Editing a minibinder against RbsR

The target is the transcriptional repressor RbsR from Enterobacteriaceae, possibly a single domain of it: MTSDFEFGGGFSAMQQLLALPQRPQAVFVGNDAMAVGAYQALYQAGLQIPQDMALVGYDDIELARYMTPPLTTIHQPKDELGELAIDVLIHRMADPQQIQQRVQLTPELVVRGSA

The starting binder is: HRRFRARFDDDDDFTVAVIDAEKLGNYEDFEEEMREEFKEEGIDPDDVEVRYDPDYGVFVIHFRNRDDIEKVARIAARVIRRFKRRRRRQ

A model of the two together, with the target as the first chain:
Amino acid sequence: MTSDFEFGGGFSAMQQLLALPQRPQAVFVGNDAMAVGAYQALYQAGLQIPQDMALVGYDDIELARYMTPPLTTIHQPKDELGELAIDVLIHRMADPQQIQQRVQLTPELVVRGSA
Amino acid sequence: HRRFRARFDDDDDFTVAVIDAEKLGNYEDFEEEMREEFKEEGIDPDDVEVRYDPDYGVFVIHFRNRDDIEKVARIAARVIRRFKRRRRRQ
Repeated sequence: MTSDFEFGGGFSAMQQLLALPQRPQAVFVGNDAMAVGAYQALYQAGLQIPQDMALVGYDDIELARYMTPPLTTIHQPKDELGELAIDVLIHRMADPQQIQQRVQLTPELVVRGSA
Repeated sequence: HRRFRARFDDDDDFTVAVIDAEKLGNYEDFEEEMREEFKEEGIDPDDVEVRYDPDYGVFVIHFRNRDDIEKVARIAARVIRRFKRRRRRQ
């Protein structure tokens, strides 16, 4: 399961970043599960989020709201896109001359406590 | 809600790292797509640099204009999302 590798991967990657000669001021973590591991690495190093290092995750999973501090992350409205796509198809089938709607979805930055 | 840029007021330059670079796949494509997005958003190519650090397996984004912090974050999110979608197709 990818979540098991993601927790450990986030921990290891953060340890590597902490070993850099010049530590980054902020880190984008590839997904929120990796952010959980990154949090633990920062905690073990005695560092505070966001004061010593800001973190931004990706996916906006439910856990992001309950991390300490709550995780700033990227929300992708996948469910809305799927439902809207189905609705557009239904309307096109009912009215074949209807101009196809183009739905533009952009990732949304959900600001919480980690950044 | 807290603004993202609150952590970046100490220096003229900011450095941001992207973890999970090896899971994103082709790092040269990632660097190129980040640069293309920066151009599209009007960020001066002399004010931003993206490179892969092979010693640590991370992408490092270095930028001079702190007013671009939110643009950089949104661009990174878009490019990361594109790369994650490509890997799922494999």

All structures and binding effects described here are predicted by computation, and none has been measured.

The first trial makes the edit A21G in a binder loop, where Ala21 has no lasting contact with the target. Predicted binding is stronger, and this design becomes the running best. Gly21 only grazes the target's Met34, while the binder settles differently and gives up some contacts elsewhere. Glycine allows backbone angles that alanine disfavors, which may help the loop fit.

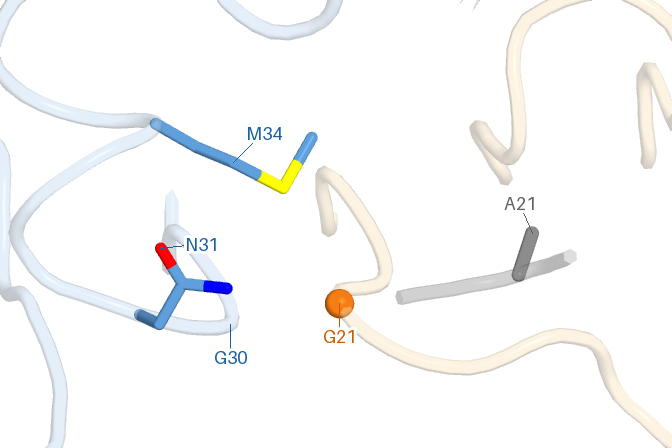
A21G near target Gly30, Asn31 and Met34, with the old side chain in gray, the new one in orange and target residues in blue. In every panel, a dashed line is a polar contact in that particular model; the discussion ignores those that don't recur across predictions.

Trial 2 tests Y56L on a binder loop tyrosine that lies against the target's Ser12, Ala13 and Gln16. The modelled interface deteriorates, so Tyr56 stays. Leucine reaches only Gln16, suggesting that the broad ring covers this target helix better.

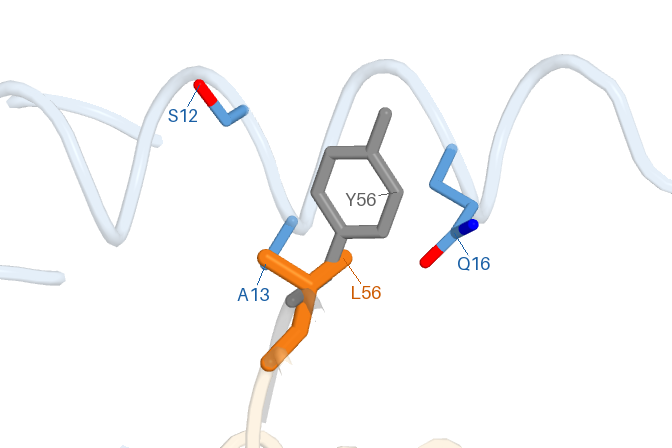
Y56L beside target Ser12, Ala13 and Gln16.

In trial 3, I43Y replaces a binder loop isoleucine that sits clear of the target. The edit is computed to be unfavorable and is dropped. Tyrosine makes no contact either, so although the binder moves, the contacts offer no explanation.

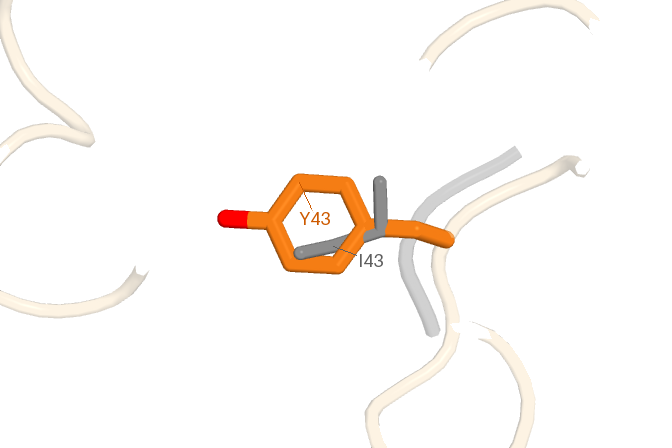
I43Y, with no target residue close enough to draw.

Trial 4 introduces R81K in the binder's second helix, where Arg81 rests against the target's Glu80 and forms a salt bridge with its Glu83. Predicted binding is about the same, and the running best stands. Lysine merely brushes target Asp79, so the salt bridge seems to be worth little, perhaps because exposed charges are already well served by water.

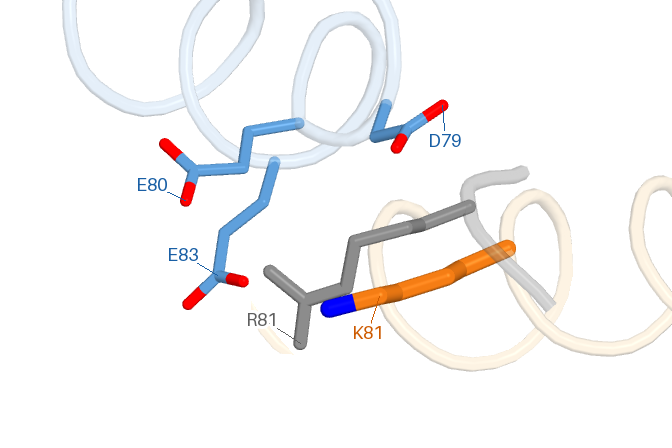
R81K with target Asp79, Glu80 and Glu83.

Trial 5 replaces the same arginine, again next to target Glu80 and Glu83, through R81T. The modelled interface improves, and the edit is carried forward. Thr81 meets target Pro107, and the repositioned binder brings its Val16 against target Phe28 and its Ala77 against target Ile74. A short side chain may let the helix seat better than either long, charged one.

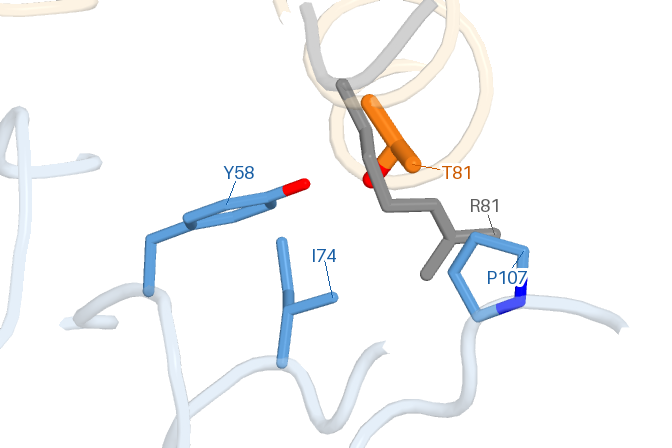
R81T with target Tyr58, Ile74 and Pro107.

Trial 6 applies F14R to the binder's first strand, where Phe14 just reaches the target's Gln25. Predicted binding is weaker, and Phe14 is retained. Arginine lies more fully against Gln25, but binder Tyr56 loses target Leu20. The ring may matter more for the binder's own shape than for direct contact.

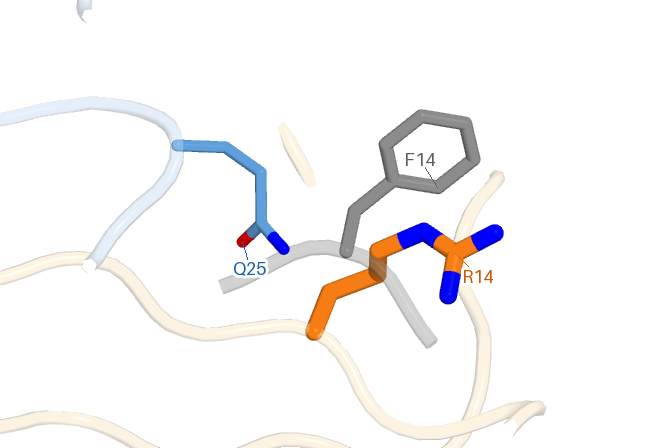
F14R next to target Gln25.

Trial 7, R89K, alters an arginine at the end of the binder's second helix that does not engage the target. Predicted binding is essentially unchanged, and the edit is set aside. Lysine keeps the charge and also stays off the target, which likely makes the swap neutral.

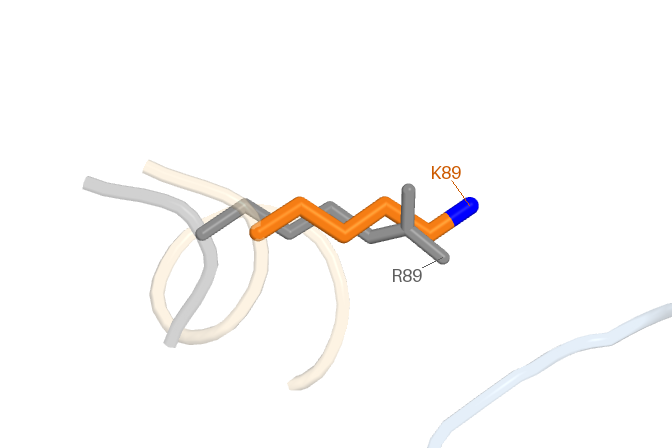
R89K, with no target residue within drawing range.

In trial 8, A77M lengthens a residue of the binder's second helix that touches the target's Ile74. The edit is computed to be unfavorable, so alanine remains. Methionine reaches target Tyr58 as well as Ile74, but the binder is displaced. Its bulk may prop the helix away from a close fit.

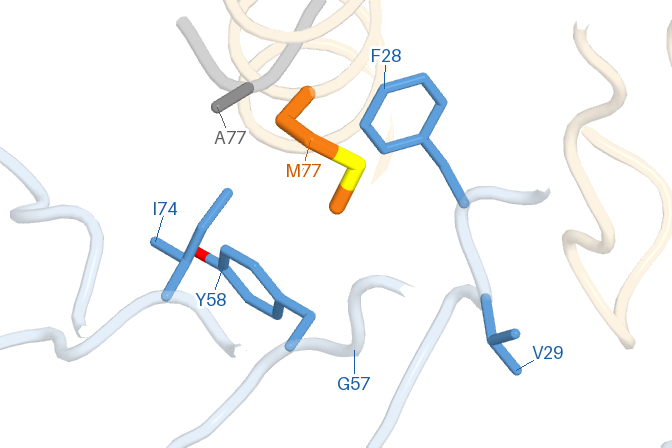
A77M among target Phe28, Val29, Gly57, Tyr58 and Ile74.

Trial 9 makes D20L in the loop after the binder's first strand, where Asp20 lies against the target's Met34. Predicted binding is much stronger, giving a new running best. Leu20 itself only skims Met34, but the complex rearranges, and binder Phe4 now nestles against target Phe28, Val56 and Ala115. Removing a charge beside a nonpolar residue may permit this arrangement, whose new hydrophobic packing plausibly outweighs the contacts lost by binder Val16, Val18 and Tyr56.

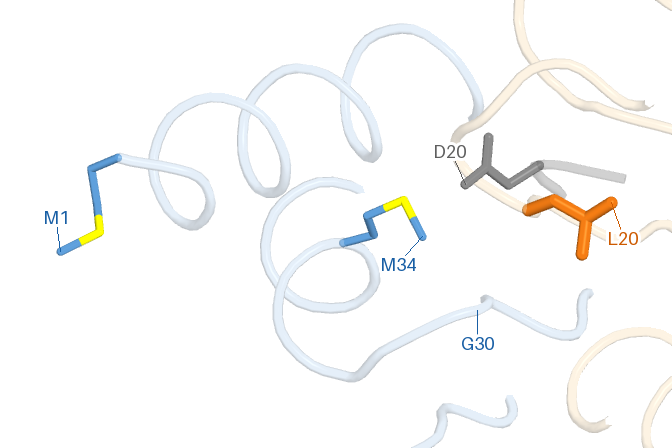
D20L with target Met1, Gly30 and Met34.

Trial 10 tries I80W in the binder's second helix, where Ile80 fits against the target's Phe28, Gly30 and Tyr58. The modelled interface deteriorates sharply, and the edit is discarded. Tryptophan touches target Phe28, Val29, Tyr58 and Ile74 and hydrogen-bonds to the Val29 backbone, yet binder Phe4 loses its hold on target Phe28, Val56 and Ala115. The large ring probably forces a poorer overall fit despite its local gains.

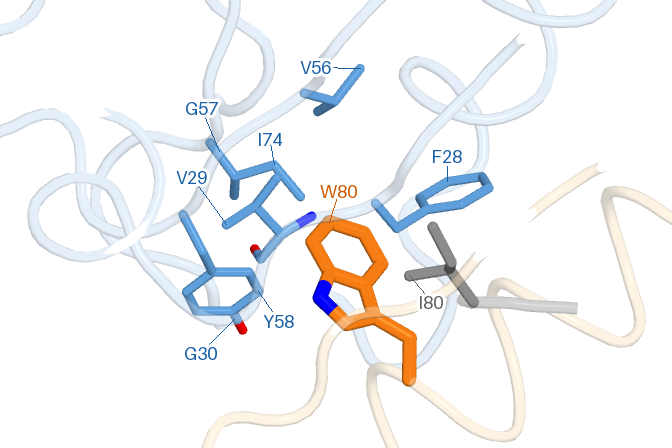
I80W among target Phe28, Val29, Gly30, Val56, Gly57, Tyr58 and Ile74.

Trial 11, F59V, shrinks a residue in the binder's third strand that has no regular target partner. Predicted binding is weaker, so the phenylalanine stays. Valine finds no partner either, while binder Asp13 loses its hydrogen bond to target Gln22 and binder Asp53 leaves target Gln16. Phe59 may support the fold that positions them.

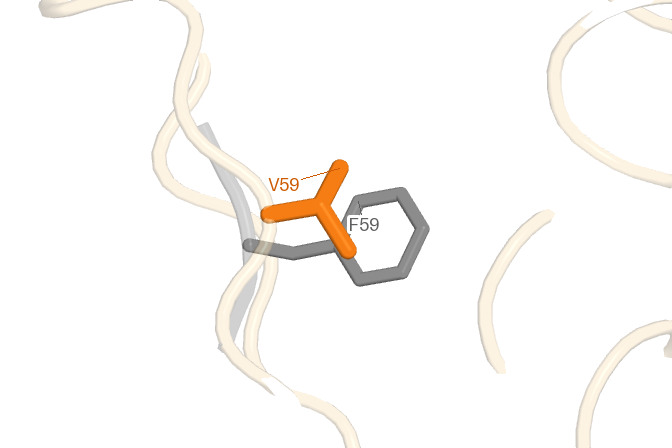
F59V, with no target residue near enough to show.

In trial 12, R5L changes a binder loop arginine that lightly touches the target's Ala54 and Ala115. Predicted binding hardly moves, and the running best is kept. Leucine is out of contact, and neighboring Phe4 slips off target Val56 and Ala115 while staying on Phe28. Those outer contacts appear dispensable here.

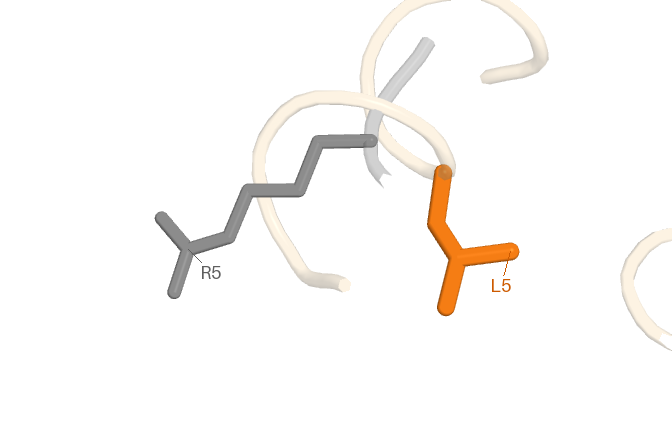
R5L, with no target residue in drawing range.

Trial 13 returns to binder Phe14, at the fringe of target Gln25, with F14D. The edit is computed to be strongly unfavorable and is not kept. Asp14 hydrogen-bonds to Gln25 through its backbone and the binder's second helix gains contacts, but binder Phe4 leaves target Phe28, Val56 and Ala115. A small, charged side chain likely cannot supply the support that the ring gives.

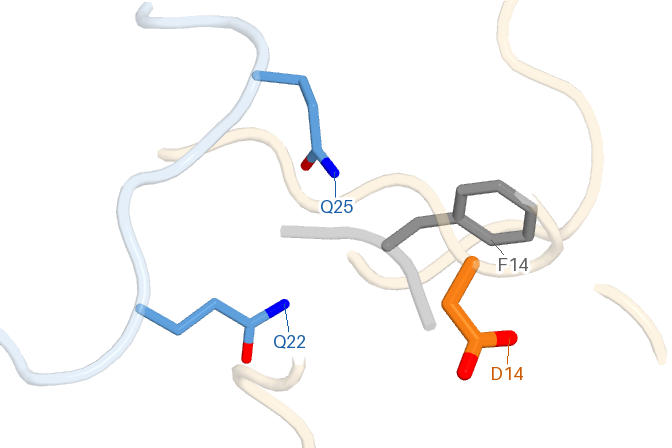
F14D beside target Gln22 and Gln25.

Trial 14 makes V18L in the binder's first strand, where Val18 grazes the target's Phe28. The modelled interface deteriorates, leaving valine in place. Leucine gets no better grip on Phe28, and binder Asp53 loses target Gln16. Valine's greater preference for strands could be the reason, though the contacts do not settle it.

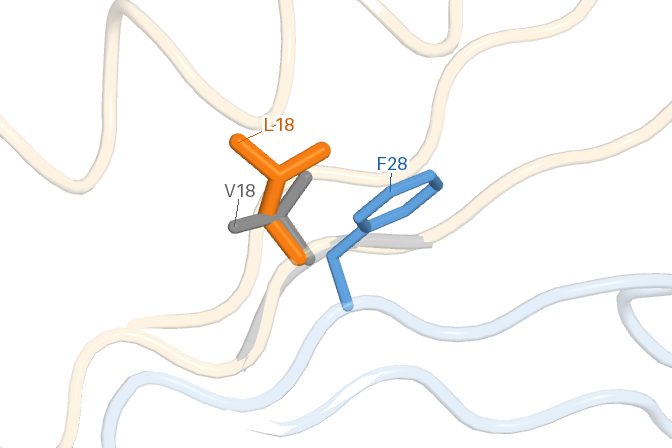
V18L next to target Phe28.

In trial 15, F8A removes a ring from a binder loop where it leans on the target's Gln25. Predicted binding is far weaker, and Phe8 is retained. Alanine does not reach the target, and binder Phe4 also comes away from target Phe28, Val56 and Ala115. Phe8 may therefore brace the segment that carries Phe4.

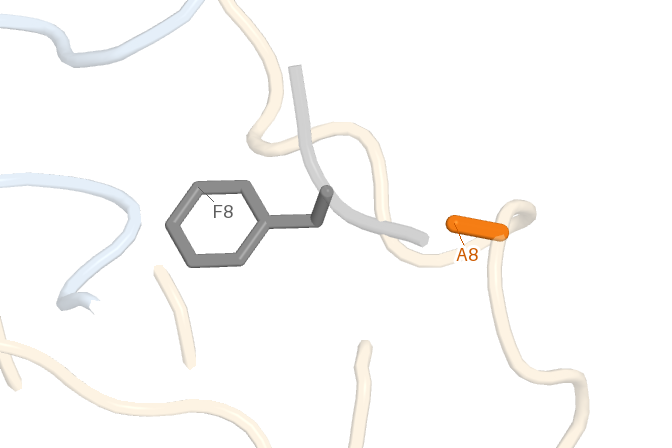
F8A, with no target residue close enough to appear.

Trial 16 tests F14L, again on the binder ring that skirts target Gln25. The edit is computed to be unfavorable and is dropped. Leucine keeps the light touch on Gln25, but binder Phe4 lets go of target Phe28, Val56 and Ala115. With arginine, aspartate and leucine all falling short, position 14 seems to need the ring's shape as well as its hydrophobicity.

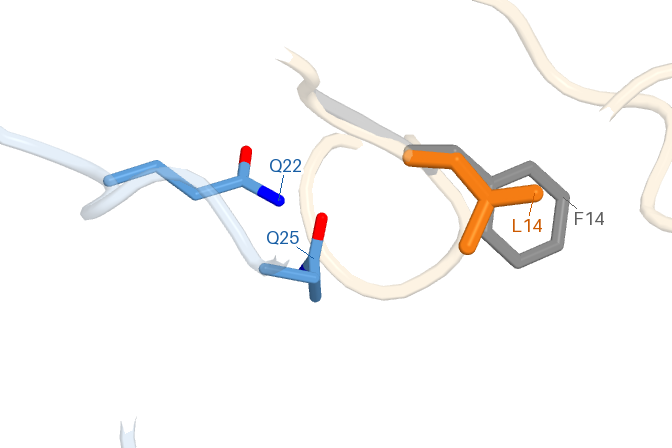
F14L with target Gln22 and Gln25.

Trial 17 introduces T15Q in the binder's first strand, where Thr15 touches the target's Pro24 and hydrogen-bonds to its Gln25 through the backbone. Predicted binding holds level, so the running best is unchanged. Glutamine preserves these contacts and adds a hydrogen bond to target Gln22, while binder Asp13 loses its own bond to that residue. The trade probably cancels out, and backbone pairing can survive a change of side chain.

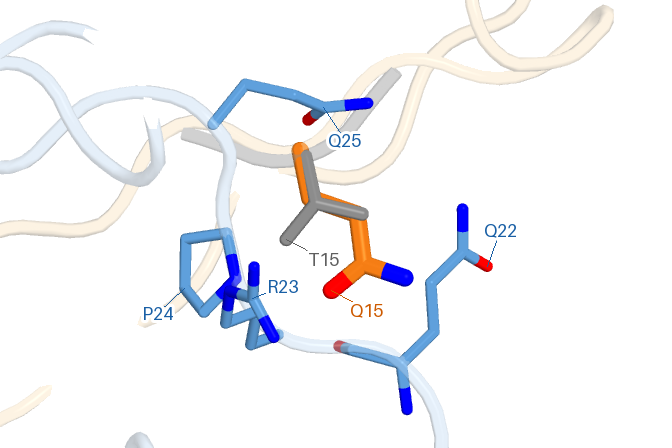
T15Q alongside target Gln22, Arg23, Pro24 and Gln25.

Trial 18, F8L, revisits the binder phenylalanine resting on target Gln25. The modelled interface deteriorates greatly, and the edit is discarded. Like alanine, leucine fails to engage the target, and binder Phe4 again loses target Phe28, Val56 and Ala115. A medium-sized hydrophobic side chain apparently cannot stand in for this ring.

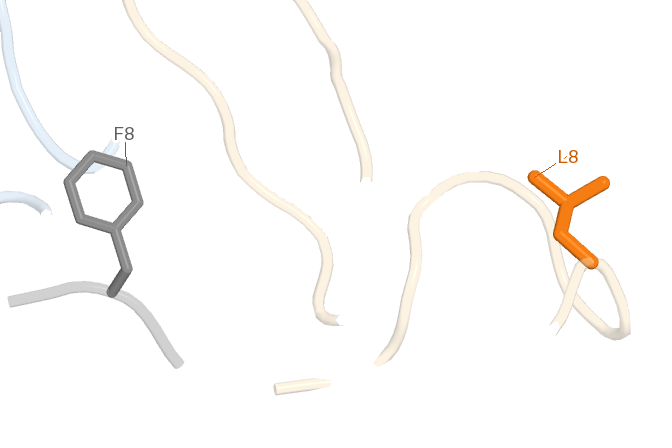
F8L, with no target residue near enough to draw.

Trial 19 makes F4R, replacing the binder loop residue that sits against the target's Ala26, Phe28, Val56 and Ala115. Predicted binding is much weaker, so Phe4 stays. Arginine finds no stable partner, and as the binder moves, its Phe8, Asp13 and Ala73 lose contacts too. This nonpolar patch is likely a poor home for a charged group.

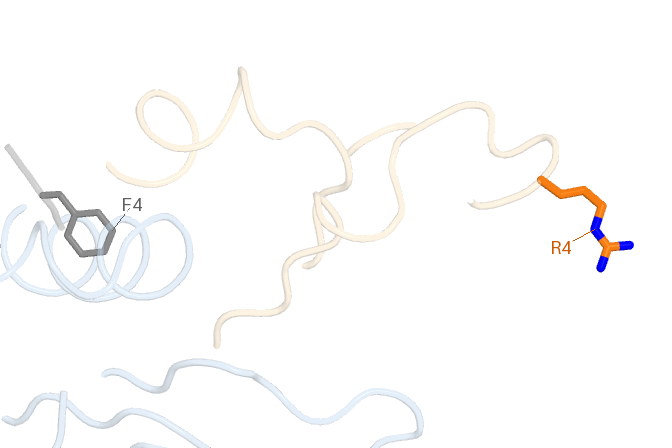
F4R, with no target residue close enough to be shown.

The best design overall is the one from trial 9, which carries A21G, R81T and D20L. Its predicted binding is far stronger than that of the starting binder, and its interface is modelled with confidence.

Its sequence is: HRRFRARFDDDDDFTVAVILGEKLGNYEDFEEEMREEFKEEGIDPDDVEVRYDPDYGVFVIHFRNRDDIEKVARIAARVITRFKRRRRRQ

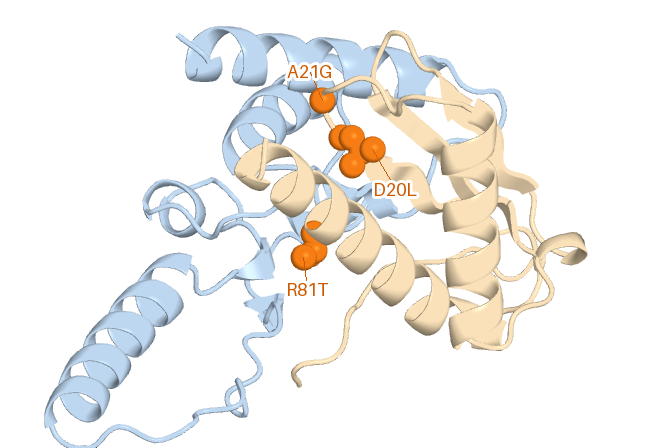
The whole final complex, with the target in pale blue, the binder in pale orange and side chains that differ from the start as orange spheres.

For this target, the predictions favor a binder strand whose residues 15, 17 and 19 pair through the backbone with the target's Gln25 to Gly30 stretch, with nonpolar Ala17 and Ile19 covering target Leu17 and Val27. They favor hydrophobic cover around target Phe28, supplied by binder Phe4, Val16, Ala73, Ala76 and Ile80. Aromatic rings are preferred at binder positions 4, 8 and 14, and at 56, facing target Ser12 and Gln16. Leucine at binder position 20, glycine at 21 and a short threonine at 81 are also favored. In the final model, Thr81 hydrogen-bonds to target Tyr58, and nearby binder Lys84 forms a salt bridge with target Asp59.

The predictions disfavor extra bulk at binder positions 18, 77 and 80, and charge at 4, 14 and 20. They also argue for keeping Ile43 and Phe59, although neither touches the target. Above all, they favor preserving the fit of the whole binder, since an edit that adds local contacts can still weaken predicted binding.